Side-chain edits in a nanobody against a Rhizobium TIGR02444 family protein

The target was a TIGR02444 family protein from Rhizobium, or possibly one domain of it: MEKAPDALAEKTLASGNARSGQDSGAARRAAFCANVFDVIVRLYGEPGIASWCLEAQTRHAVDVPSLLFFALADSDGHGTDDGEMQRLLERAGEWRSHFVLPLRHLRLTLRQGRRNTAEIEFYEKIKAAELEAERLQVRRLADDFLPLEGPGGLAARYLETISMPEPEAAELVERLRDATKAVCHGFPIMRTEDLKTS

The starting binder was a nanobody (VHH): QVQLVESGGGLVQAGGSLRLSCAASGSIYSVLLSGWYRQAPGKQRELVATIFYDGYTIYADSVKGRFTISRDNAKNTVYLQMNSLKPEDTAVYYCRHIYGFDDVGSEYWGQGTQVTVSS

Co-folded model of the target and the binder:
């Protein structure tokens, strides 16, 4: 399948030219935070990416929404120091452990066995809540990820913090980098100049 | 546990239209993204259109402007409206649902529906 860059570019920036004559850093950050989860879902929908991420999650407990966020941040060429990276991971991990994982446990428990119509509906509500918790995890990451300065390689550094073997991590990072190229729009609001004006 | 059934395929003259349906056996409210794919004889399966949970859509260049993907959560169905059909659109069309980032077996495929476009 060939790329579909026009549609993604329109969605990522709220339609290619979100400004109506003037752009403020606060408005750009708000637009970025409102759209980043959609961009992450777009990346997840690229050929092969979901399978790679699920395998990594199964083998190494990878936090897929956070990994995808870092891969998108890498594609725009931004980085951060180790201190801020640690803070980002700690806050995302707290949210995930308090909301995402408990909801997932409930959903997986409900998936077992035969279920009547009412129990199937309940399963769907829990799954929807779990997905919303993941959306909020990403939005909180985006809110915290200001125009920081420092080394890049965020996806690789995250995978290192969970002790994924280097050859396996490098392959996953390369696949994510290739997939972000198919997504024609990065994080323009993450450019230091634009964010500092707010 | 979720089953997807495609329908709406058939034989149509070039320039004609068809509407494909992908009915799910359960709710599609929590579907993260759905796609239509197609596979012509002797070719690899290719993505045709994707619709995301928030309604955002993408299309292969070869079908952009002619095909429209949509979803109806009340009917648990995803549609592909195909207009201005060309002989090169001839293929078996498959639908796919992905339900989340983390659910083993969260990806489901239908069994396919044949679309044949005669010149």
């Amino acid at each position: 399948m060939e790329k579909a860059p026009d549609a993604l570019a329109e969605k990522t920036l709220a339609s290619g030219n979100a400004r109506s004559g003037q752009d403020s850093g606060a408005a750009r950050r708000a637009a970025f935070c409102a759209n980043v989860f959609d961009v992450i879902v777009r990346l997840y929908g690229e050929p092969g990416i979901a399978s790679w991420c699920l395998e990594a999650q199964t083998r190494h407990a990878v936090d897929v929404p956070s990994l995808l966020f870092f891969a998108l941040a890498d594609s725009d060429g931004h980085g951060t120091d180790d201190g801020e990276m640690q803070r980002l991971l700690e806050r995302a991990g707290e949210w995930r452990s308090h909301f995402v994982l408990p909801l997932r446990h409930l959903r997986l428990t409900l998936r077992q066995g035969r279920r009547n119509t009412a129990e199937i509906e309940f399963y769907e509500k829990i799954k929807a809540a779990e997905l919303e918790a993941e959306r909020l995890q990403v939005r909180r990451l985006a809110d915290d990820f200001l125009p920081l300065e420092g080394p890049g390689g965020l996806a690789a550094r995250y995978l290192e913090t969970i002790s994924m073997p280097e050859p396996e991590a490098a392959e996953l990072v390369e696949r994510l980098r290739d997939a972000t190229k198919a997504v024609c729009h990065g994080f323009p609001i993450m450019r230091t100049e634009d964010l500092k004006t707010s | 546990q979720v089953q997807l059934v495609e329908s709406g395929g058939g034989l149509v003259q070039a320039g004609g239209s068809l509407r494909l349906s992908c009915a799910a056996s359960g709710s599609i409210y929590s579907v993260l993204l759905s796609g239509w794919y197609r596979q012509a004889p002797g070719k690899q399966r290719e993505l045709v259109a994707t619709i995301f949970y928030d309604g955002y859509t993408i299309y292969a260049d070869s079908v952009k402007g002619r095909f429209t993907i949509s979803r109806d959560n009340a009917k648990n169905t995803v549609y592909l409206q195909m207009n201005s059909l060309k002989p090169e659109d001839t293929a078996v069309y498959y639908c796919r649902h992905i339900y989340g980032f983390d659910d083993v077996g969260s990806e489901y495929w239908g069994q396919g529906t044949q679309v044949t476009v005669s010149s």

The site was largely helical, combining hydrophobic target residues such as F37, V41, Y44 and L131 with charged ones such as D38, R107, R111 and K127. Numbering ran sequentially along each chain, without an antibody scheme. All structures and effects on binding were computed, and none was tested experimentally. Each variant was made from and compared with the template, the best design up to that point.

1. The first edit was Y to M at position 59, a CDR2 residue without stable target contact. Computationally, this binder bound comparably to the template, which was retained. Methionine made no lasting contact either, which probably explained the tolerance.

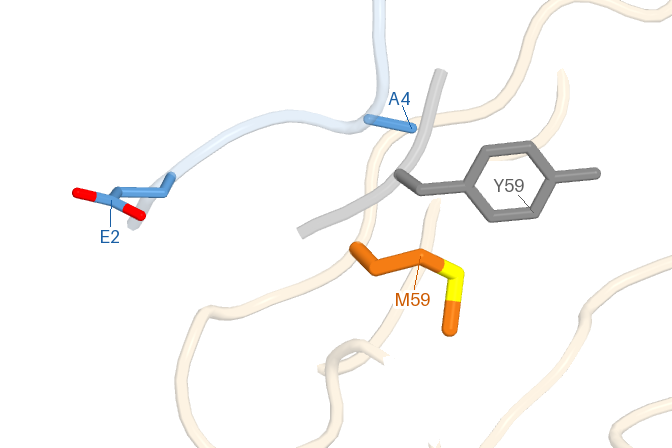
Y to M at position 59 with target E2 and A4, the old side chain gray, the new orange and target residues blue. Here and below, any dashes link polar atoms that lie close in one sampled model; the description keeps to bonds found in a majority of the models.

2. S to Y at position 27 in CDR1 accompanied Y to W at position 56 in CDR2. The serine had grazed target E124, and the tyrosine had rested against target R42. Modelling left binding about level, and the template stood. The new tyrosine reached target I120 and the tryptophan added A4 and P5, gains perhaps offset when binder Y53 lost its hydrogen bond to target R135.

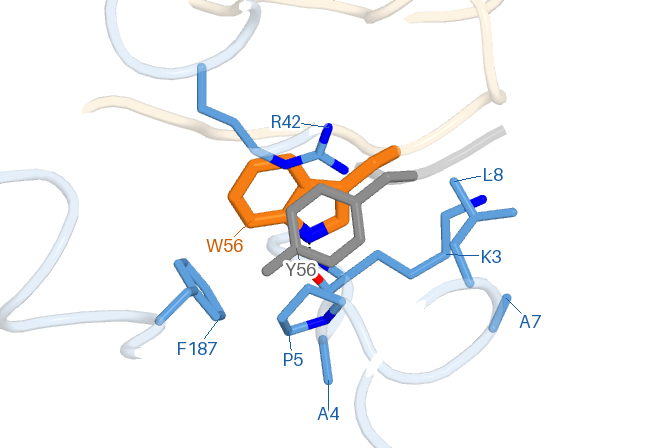
Y to W at position 56, with target A4, P5 and R42.

3. Y to E at position 53 replaced a CDR2 ring that touched target F37 and V41 and hydrogen-bonded to D38 and R135. Predicted binding was essentially unaffected, and the edit was not kept. In a shifted pose, glutamate formed a salt bridge with target R135, possibly compensating for lost contacts.

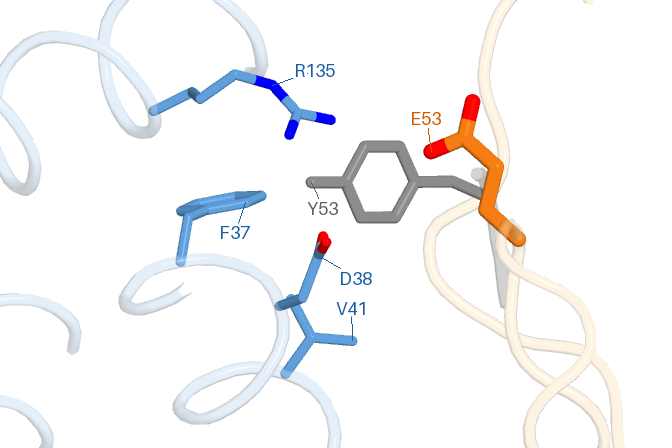
Y to E at position 53, with target F37, D38, V41 and R135.

4. G to I at position 55 in CDR2 and S to I at position 106 in CDR3 altered residues lacking persistent target contacts. The variant was predicted to underperform the template and was dropped. It docked differently, with binder I55 against target K127, A128 and L131, suggesting that added bulk disfavored the original arrangement.

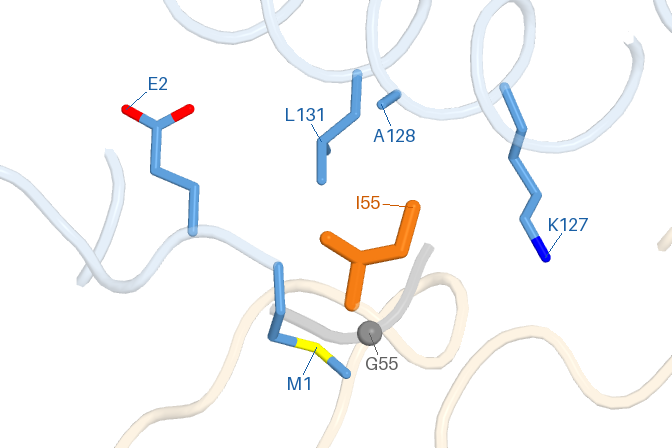
G to I at position 55, with target K127, A128 and L131 and the old binder overlaid on the new pose.

5. D to Y at position 54 in CDR2 was paired with G to V at position 100 in CDR3. The aspartate had lain near the similarly charged target D38, and the glycine backbone had hydrogen-bonded to target Y44. The complex was predicted to be far looser, and the template stayed. No reliable pose emerged, so contacts could not explain the result.

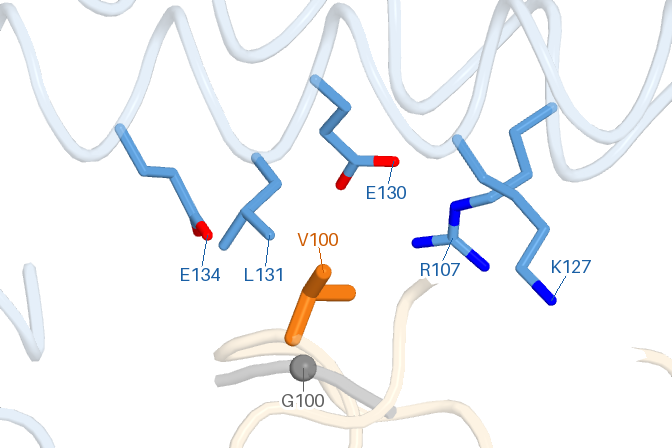
G to V at position 100, with target R107, K127 and L131.

6. L to F at position 32 in CDR1 came with F to Y at position 101 in CDR3. The leucine had touched target V41 and L131, while the phenylalanine had filled a pocket including F37, I40, Y44, V64, P65 and L68. Computationally, the variant bound far less favorably and was discarded. It could not be placed reliably; crowding or a buried hydroxyl was conceivable, but neither edit was isolated.

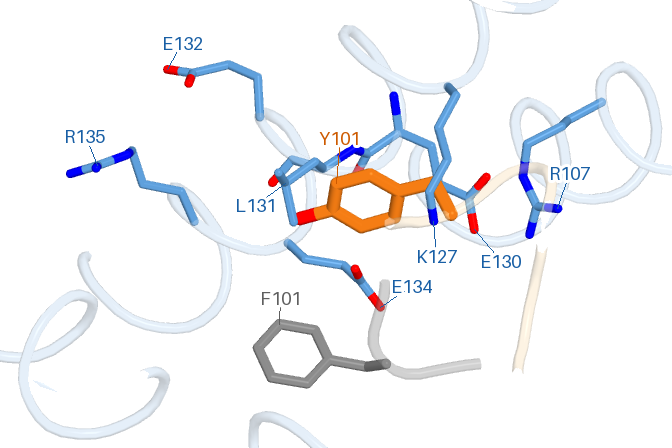
F to Y at position 101, overlaid on the earlier pose, with target E130, L131 and E134.

7. S to T at position 30 in CDR1 was combined with G to E at position 105 in CDR3. The serine had hydrogen-bonded to target E124 and touched K127; the glycine had no regular partner. Modelling indicated a stronger interface, and this variant became the template. Threonine lay against target K127 and A128, while glutamate formed salt bridges with R107 and R111 and a hydrogen bond with Y123. Charge complementarity plausibly helped, although the two contributions were not separated.

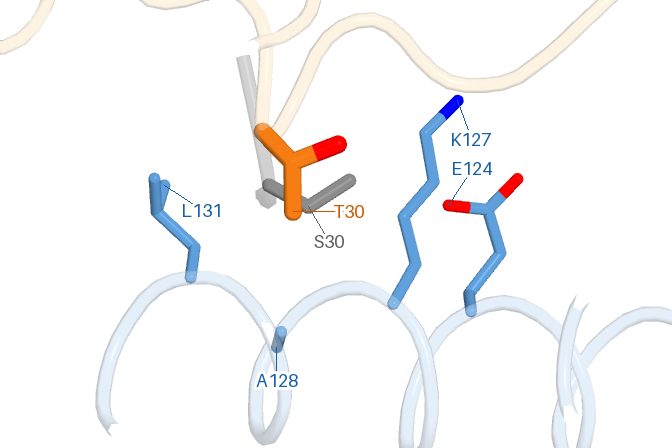
S to T at position 30, with target E124, K127 and A128.

8. F to R at position 101 replaced the ring lodged among target F37, Y44, V64 and P65. Predicted binding was far worse, and the edit was rejected. The binder adopted another pose in which arginine found no stable partner, probably because the largely nonpolar pocket could not accommodate its charge.

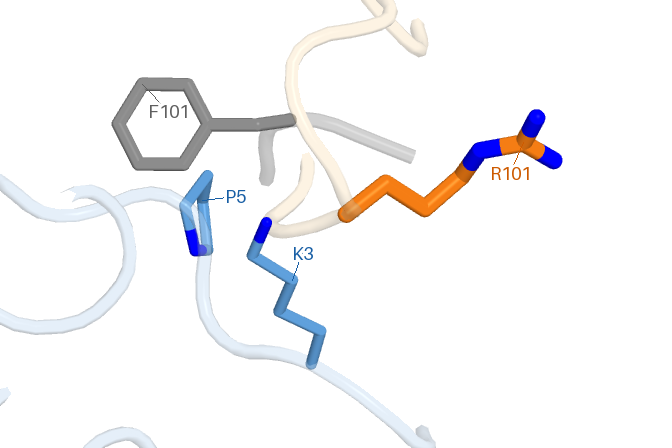
F to R at position 101, with target K3 and P5 and the old binder overlaid on the new pose.

9. Y to S at position 56 removed a ring then touching target A7 and R42. The variant roughly matched the template in the predictions and was not adopted. Serine made no lasting contact and some contacts elsewhere lapsed, yet the ring appeared dispensable.

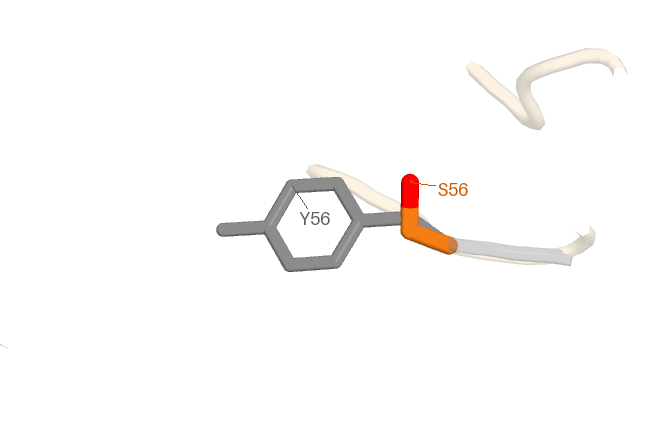
Y to S at position 56, with the old binder overlaid on the new pose and no target residue near enough to draw.

10. F to L at position 101 and D to Y at position 102 changed the pocket ring and its neighbor, which had touched target R104 and formed a salt bridge with R107. The modelled complex was far looser, so the template stood. The pose shifted, with tyrosine taking over contacts to target V64 and P65 and leucine packing only against Y44. This rearrangement apparently substituted poorly for the original ring and charge.

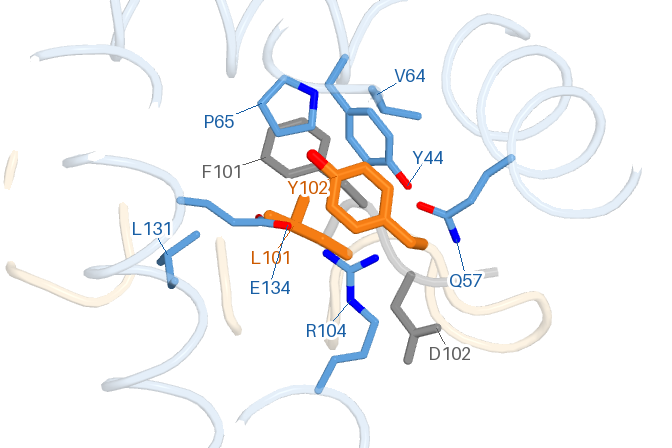
F to L at position 101 and D to Y at position 102, with target Y44, V64, P65 and R104.

11. Y to E at position 99 replaced a CDR3 ring resting on target K127. Computationally, this binder bound less favorably and was set aside. Glutamate gained a salt bridge to target R111 and a hydrogen bond to Y123, but the pose shifted and CDR1 lost packing against target F37, G45 and A128, which may have cost more.

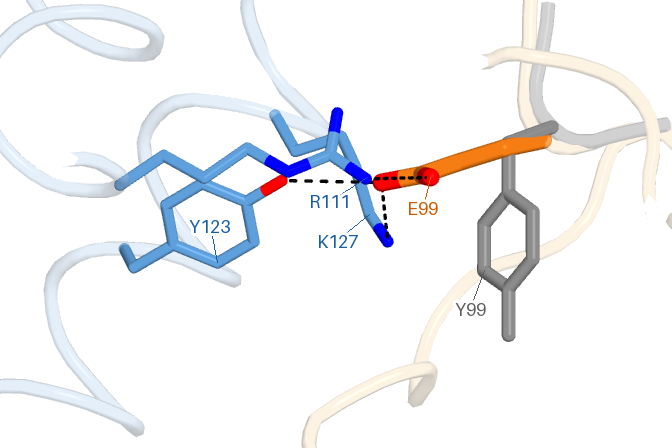
Y to E at position 99, with target R111, Y123 and K127.

12. Y to R at position 53 exchanged the tyrosine that touched target F37 and V41 and hydrogen-bonded to D38. The model indicated a stronger interface, and the edit entered the template. Arginine preserved the packing and formed a salt bridge with target D38, which probably outweighed contacts lost elsewhere.

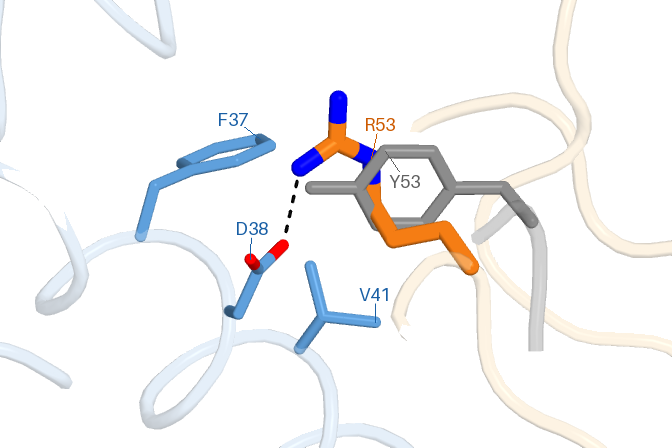
Y to R at position 53, with target F37, D38 and V41.

13. V to D at position 104 altered a CDR3 residue lying against target L108 and R111, with a backbone hydrogen bond to R107. Expected binding was little changed, and valine was retained. Aspartate kept the backbone bond and formed a salt bridge with target R111, perhaps only repaying the cost of desolvating its charge.

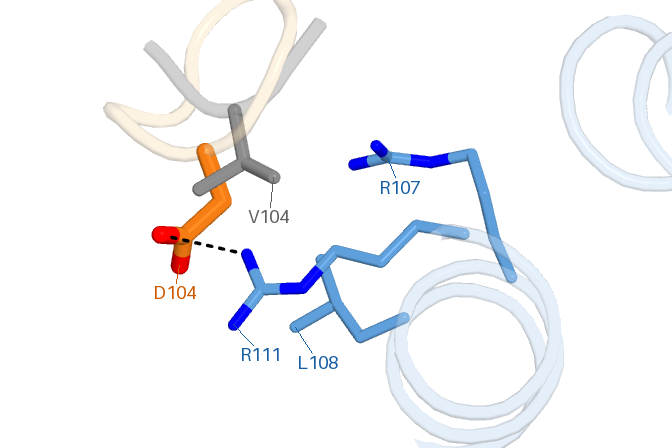
V to D at position 104, with target R107, L108 and R111.

14. L to R at position 33 in CDR1 joined D to E at position 102. The leucine had brushed target V41 and G45, and the aspartate had paired with R107. The variant fell below the template in predicted binding and was dropped. Arginine made only marginal contact, while glutamate paired with target R104 but approached E134. The longer acid may have fitted poorly, though either edit could have been responsible.

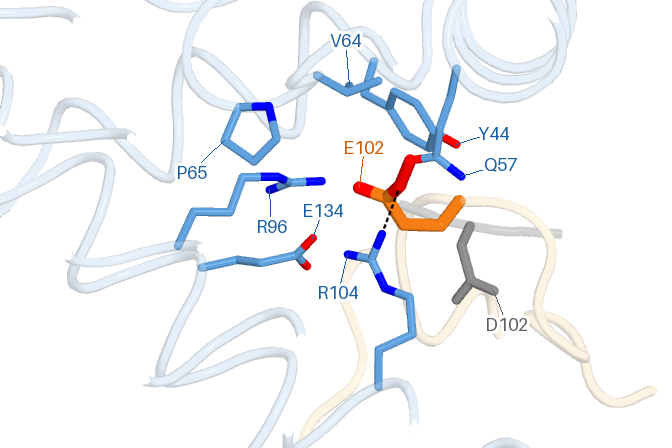
D to E at position 102, with target Q57, R104 and E134.

15. F to L at position 101, in the pocket, was combined with Y to F at position 108, a CDR3 residue that had grazed target K127. The complex was predicted to be looser, and neither edit was kept. The new phenylalanine reached target R111, but leucine missed I40, V64, L68 and L131, and binder D102 lost its salt bridge. An underfilled pocket was a plausible cause.

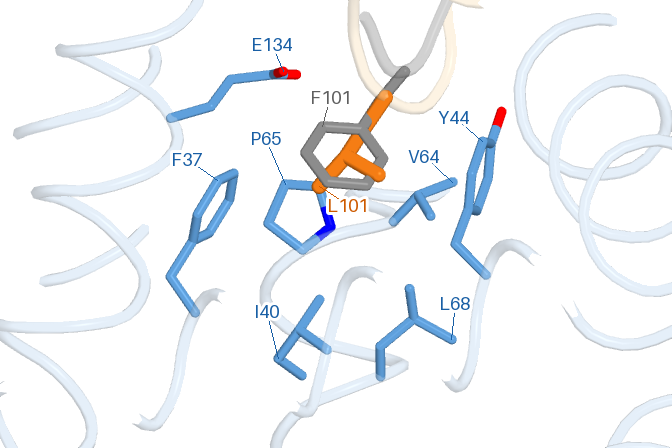
F to L at position 101, with target F37, Y44, V64 and L68.

16. D to W at position 102 and E to Y at position 105 replaced acids then paired with target R107 and R114, respectively. Computed binding compared unfavorably with the template, which was retained. Tryptophan lay against target R107, E130, L131 and E134, whereas tyrosine only skimmed S51. The added packing seemingly could not replace the salt bridges.

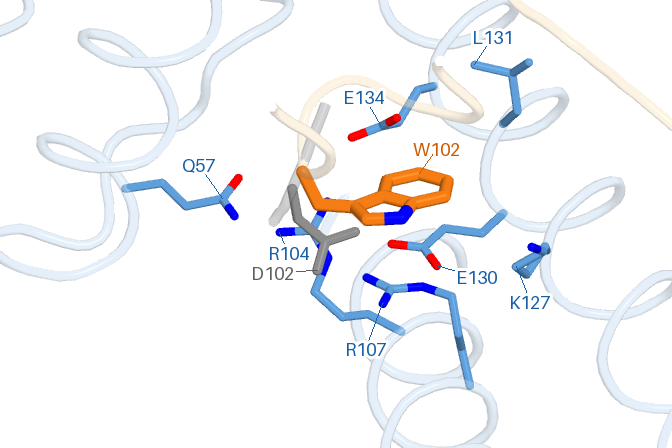
D to W at position 102, with target R107, E130, L131 and E134.

17. R to I at position 53 accompanied Y to I at position 99. The arginine had engaged target F37, V41 and D38, while the tyrosine by then scarcely reached L131. Modelling indicated a strengthened interface, and both edits were carried forward. Binder I53 touched target V41, binder I99 touched target K127, and binder S27 and Y29 gained hydrogen bonds to target E121. Better seating of CDR1 may have outweighed the lost salt bridge, though neither edit could be credited alone.

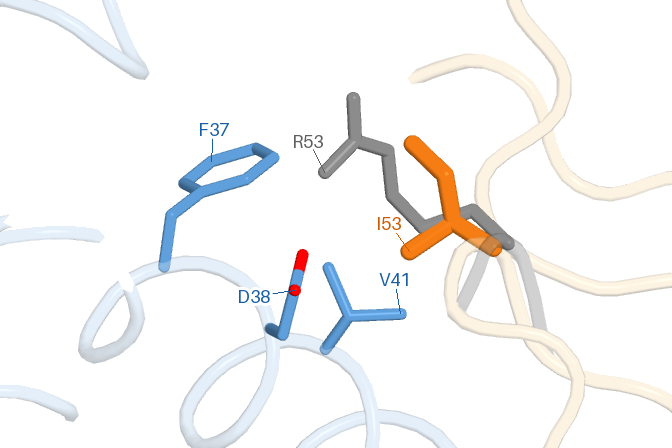
R to I at position 53, with target F37, D38 and V41.

18. Y to D at position 56 came with I to F at position 98 in CDR3. The tyrosine had touched target D6 and R42, and the isoleucine Y44. Predicted binding was far worse, and the template remained. Aspartate paired with target R42 and phenylalanine added A50, but the pose shifted and CDR1 lost its contacts with target E121. Since position 56 had tolerated tryptophan and serine, the new charge or the bulk at position 98 was a likelier cause than losing tyrosine.

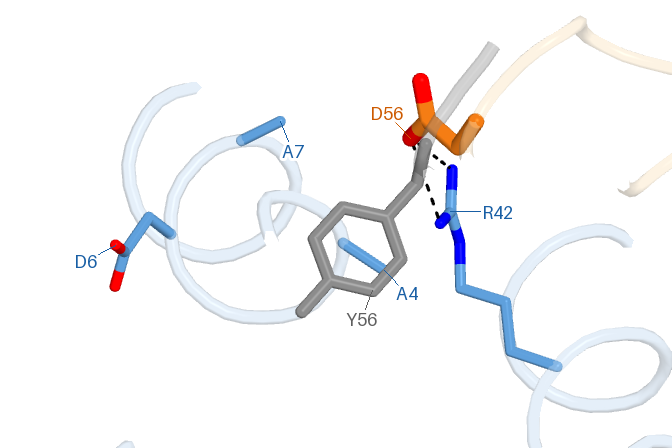
Y to D at position 56, with target D6 and R42.

The best design overall was variant 17: QVQLVESGGGLVQAGGSLRLSCAASGSIYTVLLSGWYRQAPGKQRELVATIFIDGYTIYADSVKGRFTISRDNAKNTVYLQMNSLKPEDTAVYYCRHIIGFDDVESEYWGQGTQVTVSS

It carried S to T at position 30, Y to I at positions 53 and 99, and G to E at position 105. Its interface was confidently modelled, and its predicted binding was far better than that of the starting nanobody.

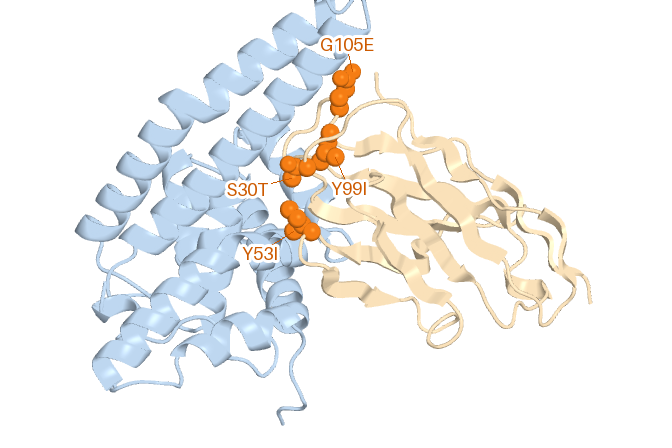
The final complex, with the target pale blue, the binder pale orange and side chains differing from the start as orange spheres.

The predictions favored a binder with phenylalanine at position 101, filling the pocket around target F37, Y44, V64 and P65, together with aspartate at 102 and glutamate at 105 facing target R107, R111, R114 and K127. In the best design, binder L32, F52 and I53 covered target V41, I99 lay against target K127, and S27, Y29 and T30 followed the target helix from E121 to L131. Arginine also suited binder position 53, while positions 56, 59 and 104 tolerated the single edits tried. The predictions disfavored arginine at 101, glutamate at 99, and every combination that replaced binder G100, F101 or D102. New salt bridges did not improve predicted binding when they came with a displaced pose.